Researcher: How does a small helical binder cover a patch of oily side chains while accommodating the glutamates and arginines beside it? That is the problem at this site on a SUKH superfamily protein from Streptomyces.

The target, possibly one domain of the full protein, is: MMVWVDRLAAGVSWQSRELEISWSEIEQRLGVELPEDFKSFCRCFGVGQFCEYLEIYSSSGGDNLGILERLDRFRQIMEQHPVVRGVYEPYGLFRPGEGGLLPWGISETAAEFYWLVRYDIQPCDWPVLARQEGGEWKVYEMTMSEFTYKMLFDVTLKGFTIAELVPDPFYDAAP

The starting minibinder is: MTEGERNRVFASLLMHPEAALHFLLSPRSRRFIDEAEEWARENGDEEMLALLREVREAYRERAAR

Predicted starting complex, target first:
Amino acid sequence: MMVWVDRLAAGVSWQSRELEISWSEIEQRLGVELPEDFKSFCRCFGVGQFCEYLEIYSSSGGDNLGILERLDRFRQIMEQHPVVRGVYEPYGLFRPGEGGLLPWGISETAAEFYWLVRYDIQPCDWPVLARQEGGEWKVYEMTMSEFTYKMLFDVTLKGFTIAELVPDPFYDAAP
Amino acid sequence: MTEGERNRVFASLLMHPEAALHFLLSPRSRRFIDEAEEWARENGDEEMLALLREVREAYRERAAR
Repeated sequence: MMVWVDRLAAGVSWQSRELEISWSEIEQRLGVELPEDFKSFCRCFGVGQFCEYLEIYSSSGGDNLGILERLDRFRQIMEQHPVVRGVYEPYGLFRPGEGGLLPWGISETAAEFYWLVRYDIQPCDWPVLARQEGGEWKVYEMTMSEFTYKMLFDVTLKGFTIAELVPDPFYDAAP
Repeated sequence: MTEGERNRVFASLLMHPEAALHFLLSPRSRRFIDEAEEWARENGDEEMLALLREVREAYRERAAR
């Protein structure tokens, strides 16, 4: 049985980049290990976009557009604008030592994708939490790689799938 | 629009500045932005109005290219 990252790559006719990525500094600053499927995704795809629509945050790409940089930016904004904290209720934005919503992606229509991090379960078991702009949180008991595959290929992932709109999905790597 | 909805729009525009331009490229998202602006004017929400002006200017510059 193929893992979801392999199915994604095959589905968009993408040759894995087989990147070498060091996660130790990132995970030390987060205080938690990241899901293995996310790390595999990053090694395979690097930084880029599916269908000019879906962007998944990476380790860095060398341009400060990685998962830590996004989290730090979100934290700064919440400090400057306390009303934003309420937007993340009941879960809260991720904080080391507490858990919470850790962002991993965004779409062109501002759908936002997170893990709900809990320290009492393994990273591979963190659910995906997704929200359309202006909408309510939706909880999915699946990995980010499964969720991403279904956004591209599963017409039954209502509210998030683009399978009916883009019959031949593709991936474009950033330079 | 409710205050909760206003706060979600406000957060999205702040947290995803690159996506704010993409919001304006989508007819659905543009309607949300227009509704947020109307609500902000009715309620004297100057911080939202300032943010929306910034977003619309960036969109206008992109559309002119």

Modeller: All the structures and binding outcomes here are computed, and none is measured. Each step makes a swap in the running best, initially the starting design.

Researcher: The binder's loop residue F23 rests against target T109, A110 and E133. How would F23V fare?

Modeller: Likely on par with the start, which stays. Valine only grazes E133, so the ring's contacts seem to add little in this pose.

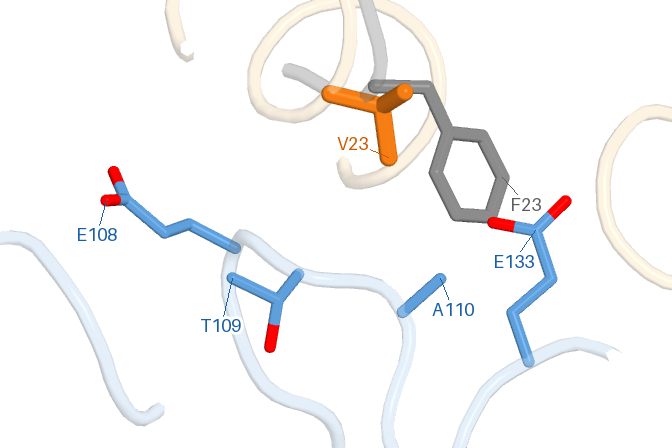
F23V near target E108, T109, A110 and E133, with the old side chain gray, the new one orange and target residues blue. Here and below, any dashes link polar atoms that lie close in one sampled model; the text follows the consensus of the predictions, so the two can differ.

Researcher: P27, in binder helix 2, has no lasting target contact. Does P27E bind more tightly?

Modeller: No, just as tightly by prediction. The glutamate finds no partner either.

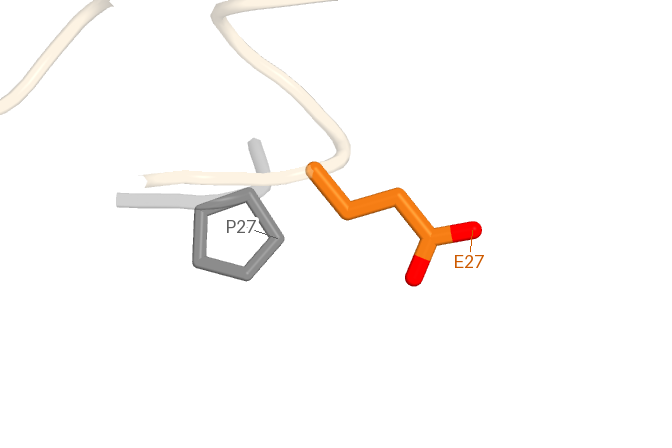
P27E, with no target residue close enough to draw.

Researcher: E18, in binder helix 1, also lacks a steady partner. What's the verdict on E18D?

Modeller: Indifferent: no real predicted change. The shorter acid keeps the charge and remains unengaged.

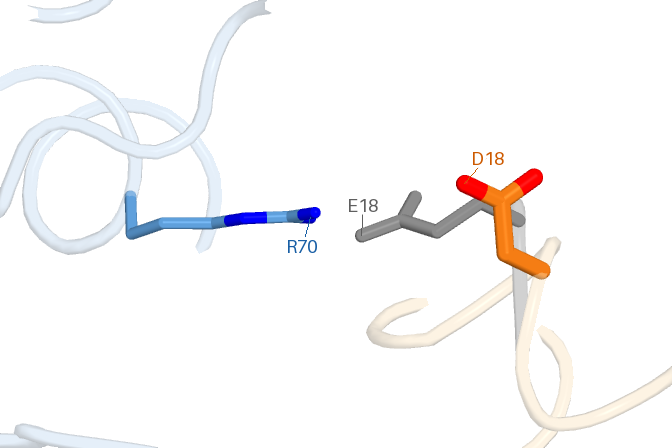
E18D with target R70.

Researcher: Binder M15, in helix 1, nestles among target F74, I77, M78, V84 and Y88. How would M15E compare?

Modeller: Likely far worse, and no reliable pose emerges. Burying a carboxylate in that oily pocket probably strips away its water with nothing to compensate.

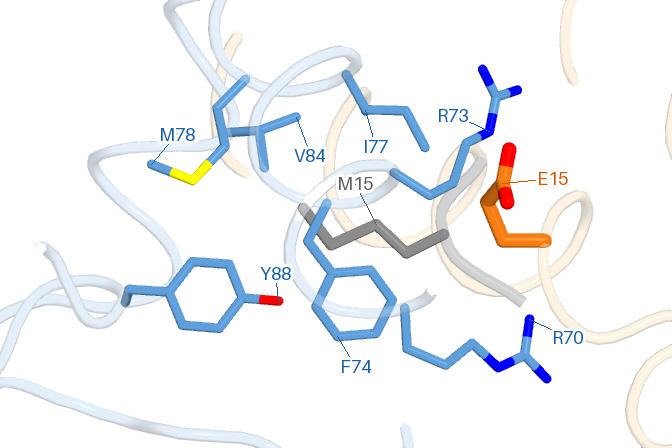
M15E laid onto the earlier pose, with target F74, I77, M78, V84 and Y88.

Researcher: N7, in binder helix 1, touches target V83. Does N7V tighten binding?

Modeller: No, predicted binding is looser, and the placement becomes uncertain. Asparagine's polar group may matter, though the V83 contact doesn't show why.

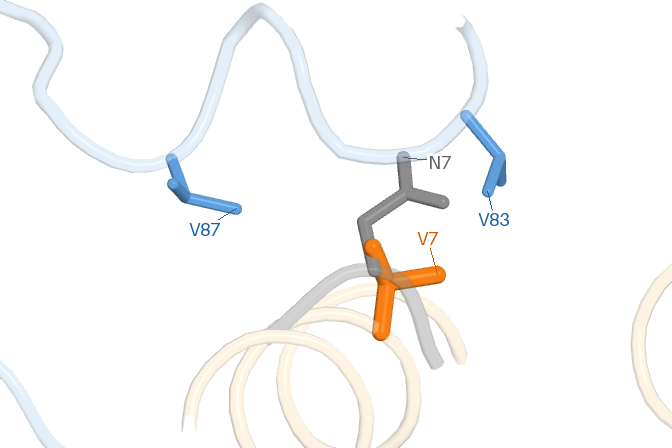
N7V with target V83 and V87.

Researcher: H16, in the same binder helix, lies against target F74, I106 and E112, hydrogen-bonding to the last. What's the verdict on H16E?

Modeller: Unfavorable: weaker predicted binding, without a trustworthy pose. An acid probably loses that hydrogen bond and repels E112.

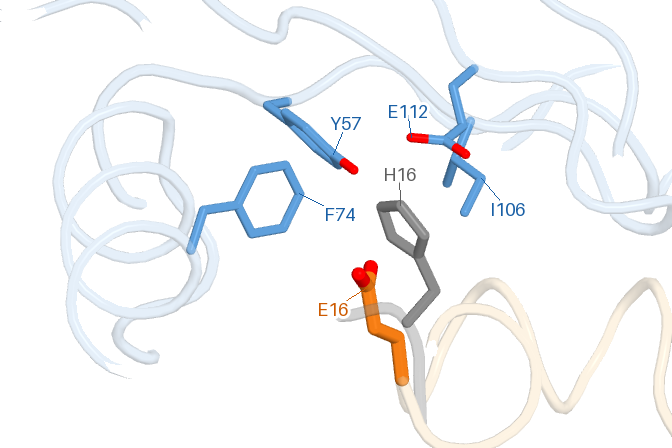
H16E laid onto the earlier pose, with target Y57, F74, I106 and E112.

Researcher: The binder's loop residue L25 makes no persistent contact. How would L25M fare?

Modeller: Likely level with the running best. Methionine is similarly hydrophobic and gains no contact.

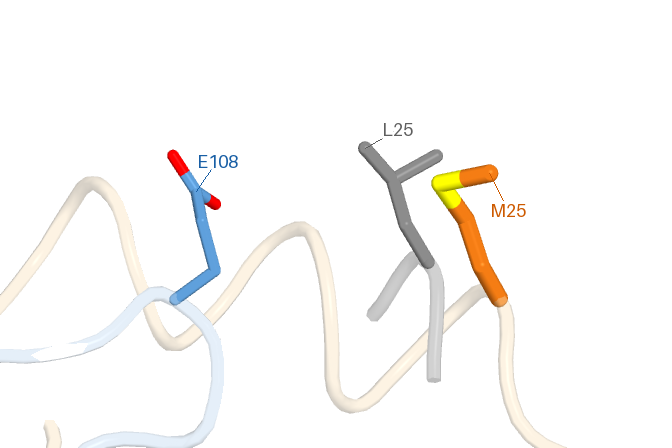
L25M with target E108.

Researcher: Binder R8, in helix 1, touches target V87 and G134 and hydrogen-bonds to the G134 backbone. Does R8Q bind more tightly?

Modeller: No, about equally in the prediction. Glutamine keeps those contacts, suggesting that a neutral hydrogen-bond donor suffices in this pose.

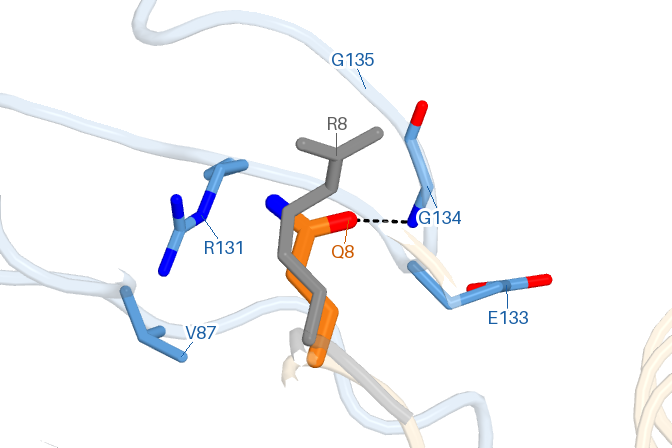
R8Q with target V87, R131, E133, G134 and G135.

Researcher: Back to binder M15, in the target pocket around F74 and I77. What's the verdict on M15W?

Modeller: Unfavorable: weaker computed binding, with no dependable placement. Tryptophan is hydrophobic but bulky and rigid. Alongside M15E, this suggests that the pocket selects for both nonpolar character and fit.

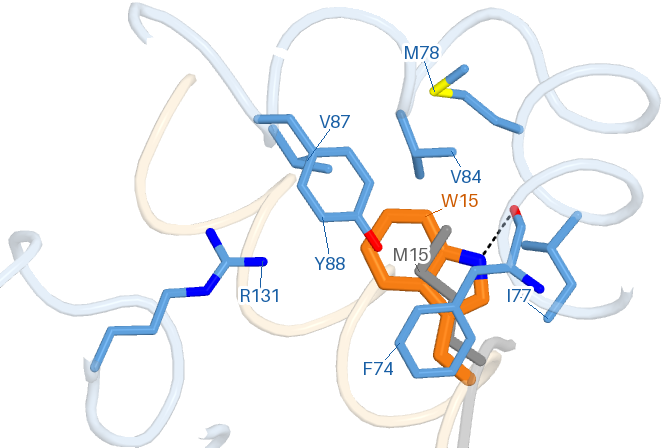
M15W with target F74, I77, M78, V84 and Y88.

Researcher: Binder H22, in helix 1, touches and hydrogen-bonds to target E108. How would H22G do?

Modeller: Likely about the same. Glycine scarcely reaches E108, so that hydrogen bond appears dispensable.

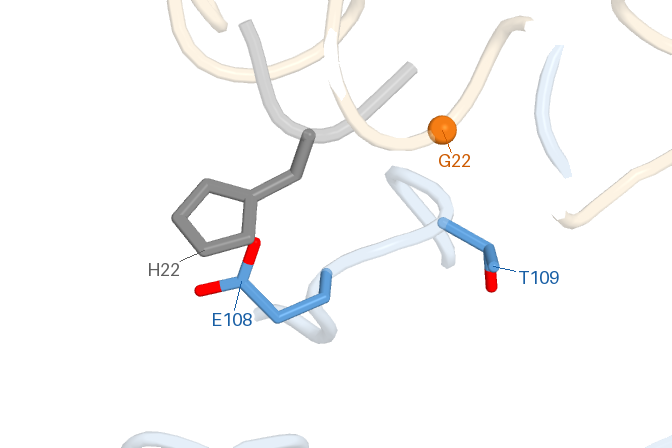
H22G with target E108 and T109.

Researcher: Take binder H16 again, beside target F74, I106 and E112. Does H16D tighten binding?

Modeller: No, it is predicted to bind far less tightly, with no settled pose. Both acids fit the idea of repulsion from E112, and aspartate's poorer helix-forming tendency may add to the cost.

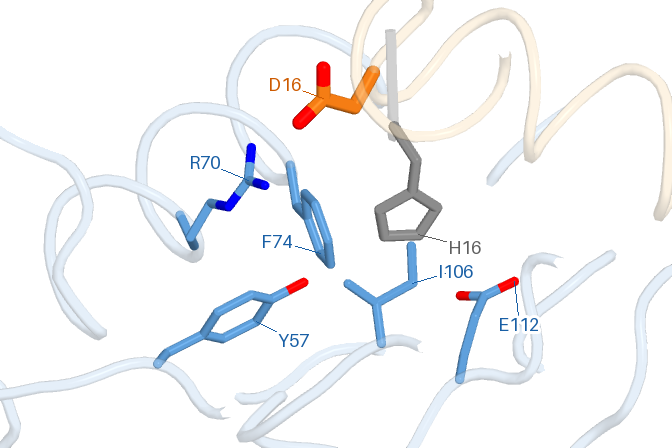
H16D laid onto the earlier pose, with target Y57, R70, F74, I106 and E112.

Researcher: And the verdict on N7Q, at the binder's contact with target V83?

Modeller: Unfavorable: weaker modelled binding and an uncertain pose. Keeping the amide isn't enough. Since valine also loses, asparagine's particular size and geometry may matter.

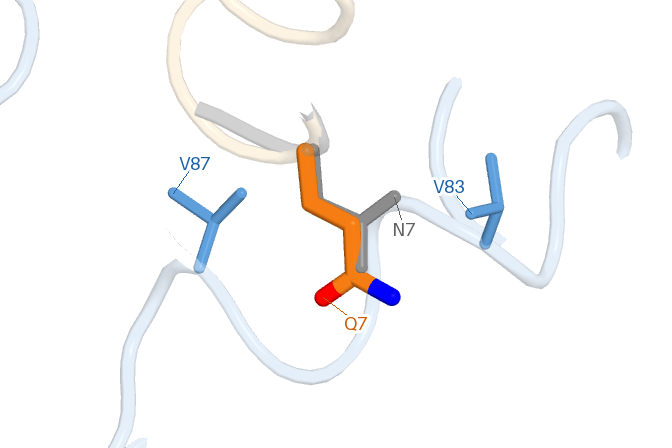
N7Q with target V83 and V87.

Researcher: L21, in binder helix 1, has no steady target partner. How would L21E fare?

Modeller: Likely better, and it becomes the running best. The glutamate makes no lasting contact, while binder F23 loses its touch on target T109. These contacts don't explain the gain.

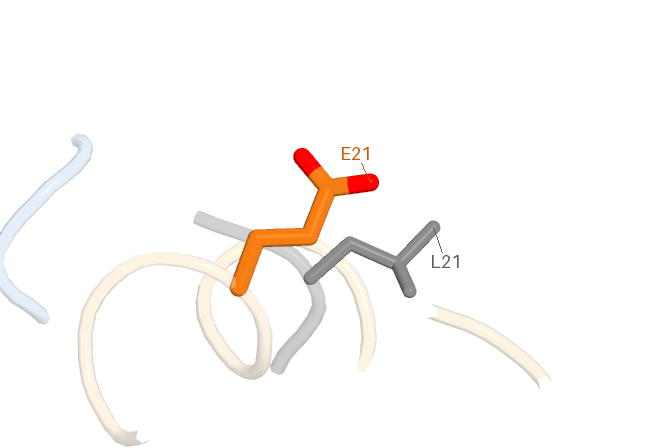
L21E, with no target residue close enough to draw.

Researcher: E3, early in binder helix 1, makes no regular contact either. Does adding E3Q tighten binding?

Modeller: No, predicted binding is far weaker and the pose is unreliable. An acid near a helix's amino end can stabilize it, which might matter here, but no target contact accounts for the loss.

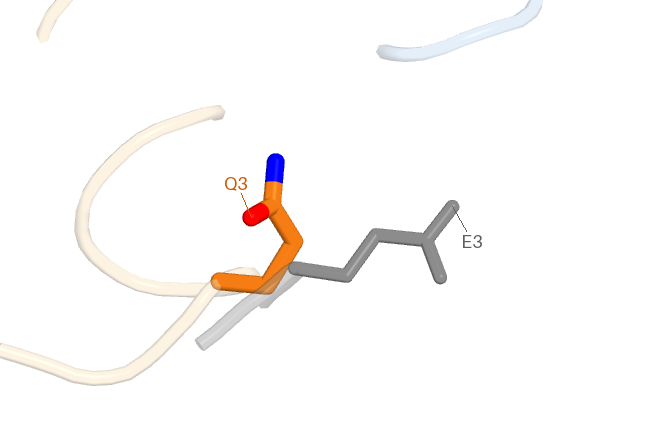
E3Q, with no target residue near enough to show.

Researcher: P17, within binder helix 1, also lacks a stable contact. What's the verdict on adding P17V to L21E?

Modeller: Favorable: much stronger predicted binding, so it is carried forward. Valine has no steady contact itself, but the pose shifts. Binder R8 gains a backbone hydrogen bond with target R131, plus packing and a salt bridge with E136. Binder M15 leaves target Y88, and binder H16 leaves F74 and I106. Proline lacks the backbone hydrogen that helices use for bonding, so replacing it may let this helix settle differently.

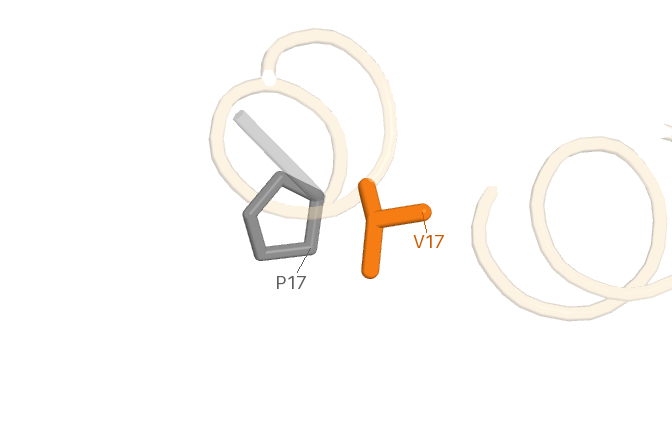
P17V, with no target residue close enough to draw.

Researcher: Binder R28, in helix 2, now touches target T109 and forms a salt bridge with E133. How would R28K compare?

Modeller: Likely on par, so arginine stays. Lysine rests against E133 without the bridge, and binder S26 and S29 lose hydrogen bonds to target E108. Those links may contribute little overall.

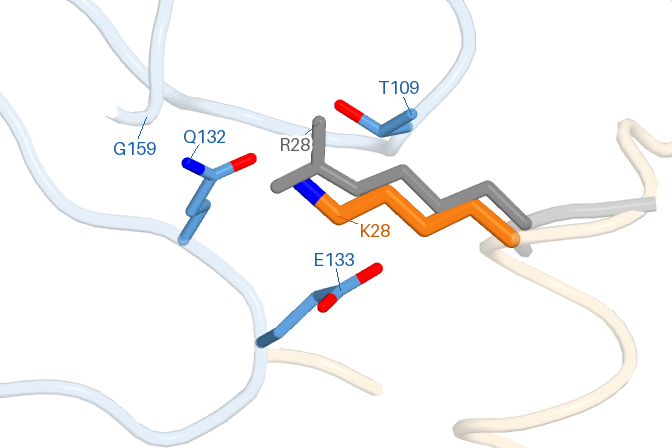
R28K with target T109, Q132, E133 and G159.

Researcher: Binder H22 now touches target E55 and L65, hydrogen-bonds to E55 and has a backbone hydrogen bond with Q49. Does H22K bind more tightly?

Modeller: No, just as tightly by prediction, so histidine stays. Lysine keeps the Q49 bond, forms a salt bridge with E55 and hydrogen-bonds to target N64, but sits near the target's positive R70. Binder E21 gains salt bridges with target R70 and R73, while binder F23 loses contact with E55. Gains and costs plausibly cancel.

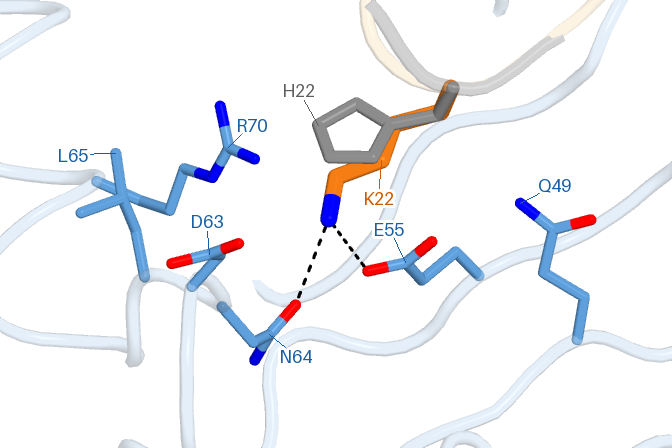
H22K with target Q49, E55, D63, N64, L65 and R70.

Researcher: Which design comes out best overall?

Modeller: L21E/P17V, predicted to bind far better than the start, with a confidently modelled interface. Its sequence is: MTEGERNRVFASLLMHVEAAEHFLLSPRSRRFIDEAEEWARENGDEEMLALLREVREAYRERAAR

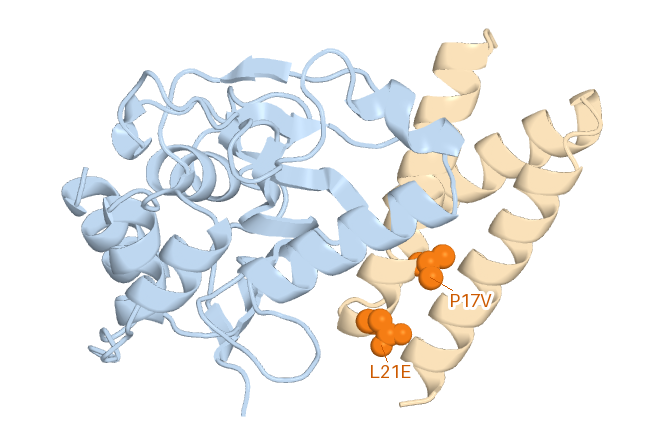
The final complex, with the target pale blue, the binder pale orange and the L21E/P17V side chains as orange spheres.

Researcher: What does this target want from a binder?

Modeller: The predictions favor a helix that lays F10, A11, L14 and M15 against the target's F74, I77, H81, V83, V84 and V87. Position 15 seems to need a flexible, nonpolar side chain, with an acid or a bulky ring disfavored. Histidine is preferred to acids at 16, and asparagine to valine or glutamine at 7, though these comparisons all predate the pose shift.

Around that core, binder R8 reaches target G134 and E136, binder E18 pairs with R70 and R73, and binder F23 lies across Q49, E52 through E55, S107 and E108. Their earlier tolerance of swaps may not hold in this pose. Positions 22 and 28 accept lysine without predicted benefit.

Away from direct contact, the predictions favor glutamate at binder positions 3 and 21, and valine over proline at 17. Both predicted gains come from residues with no steady target contact, so the helix that presents the interface deserves as much care as the side chains that touch the target.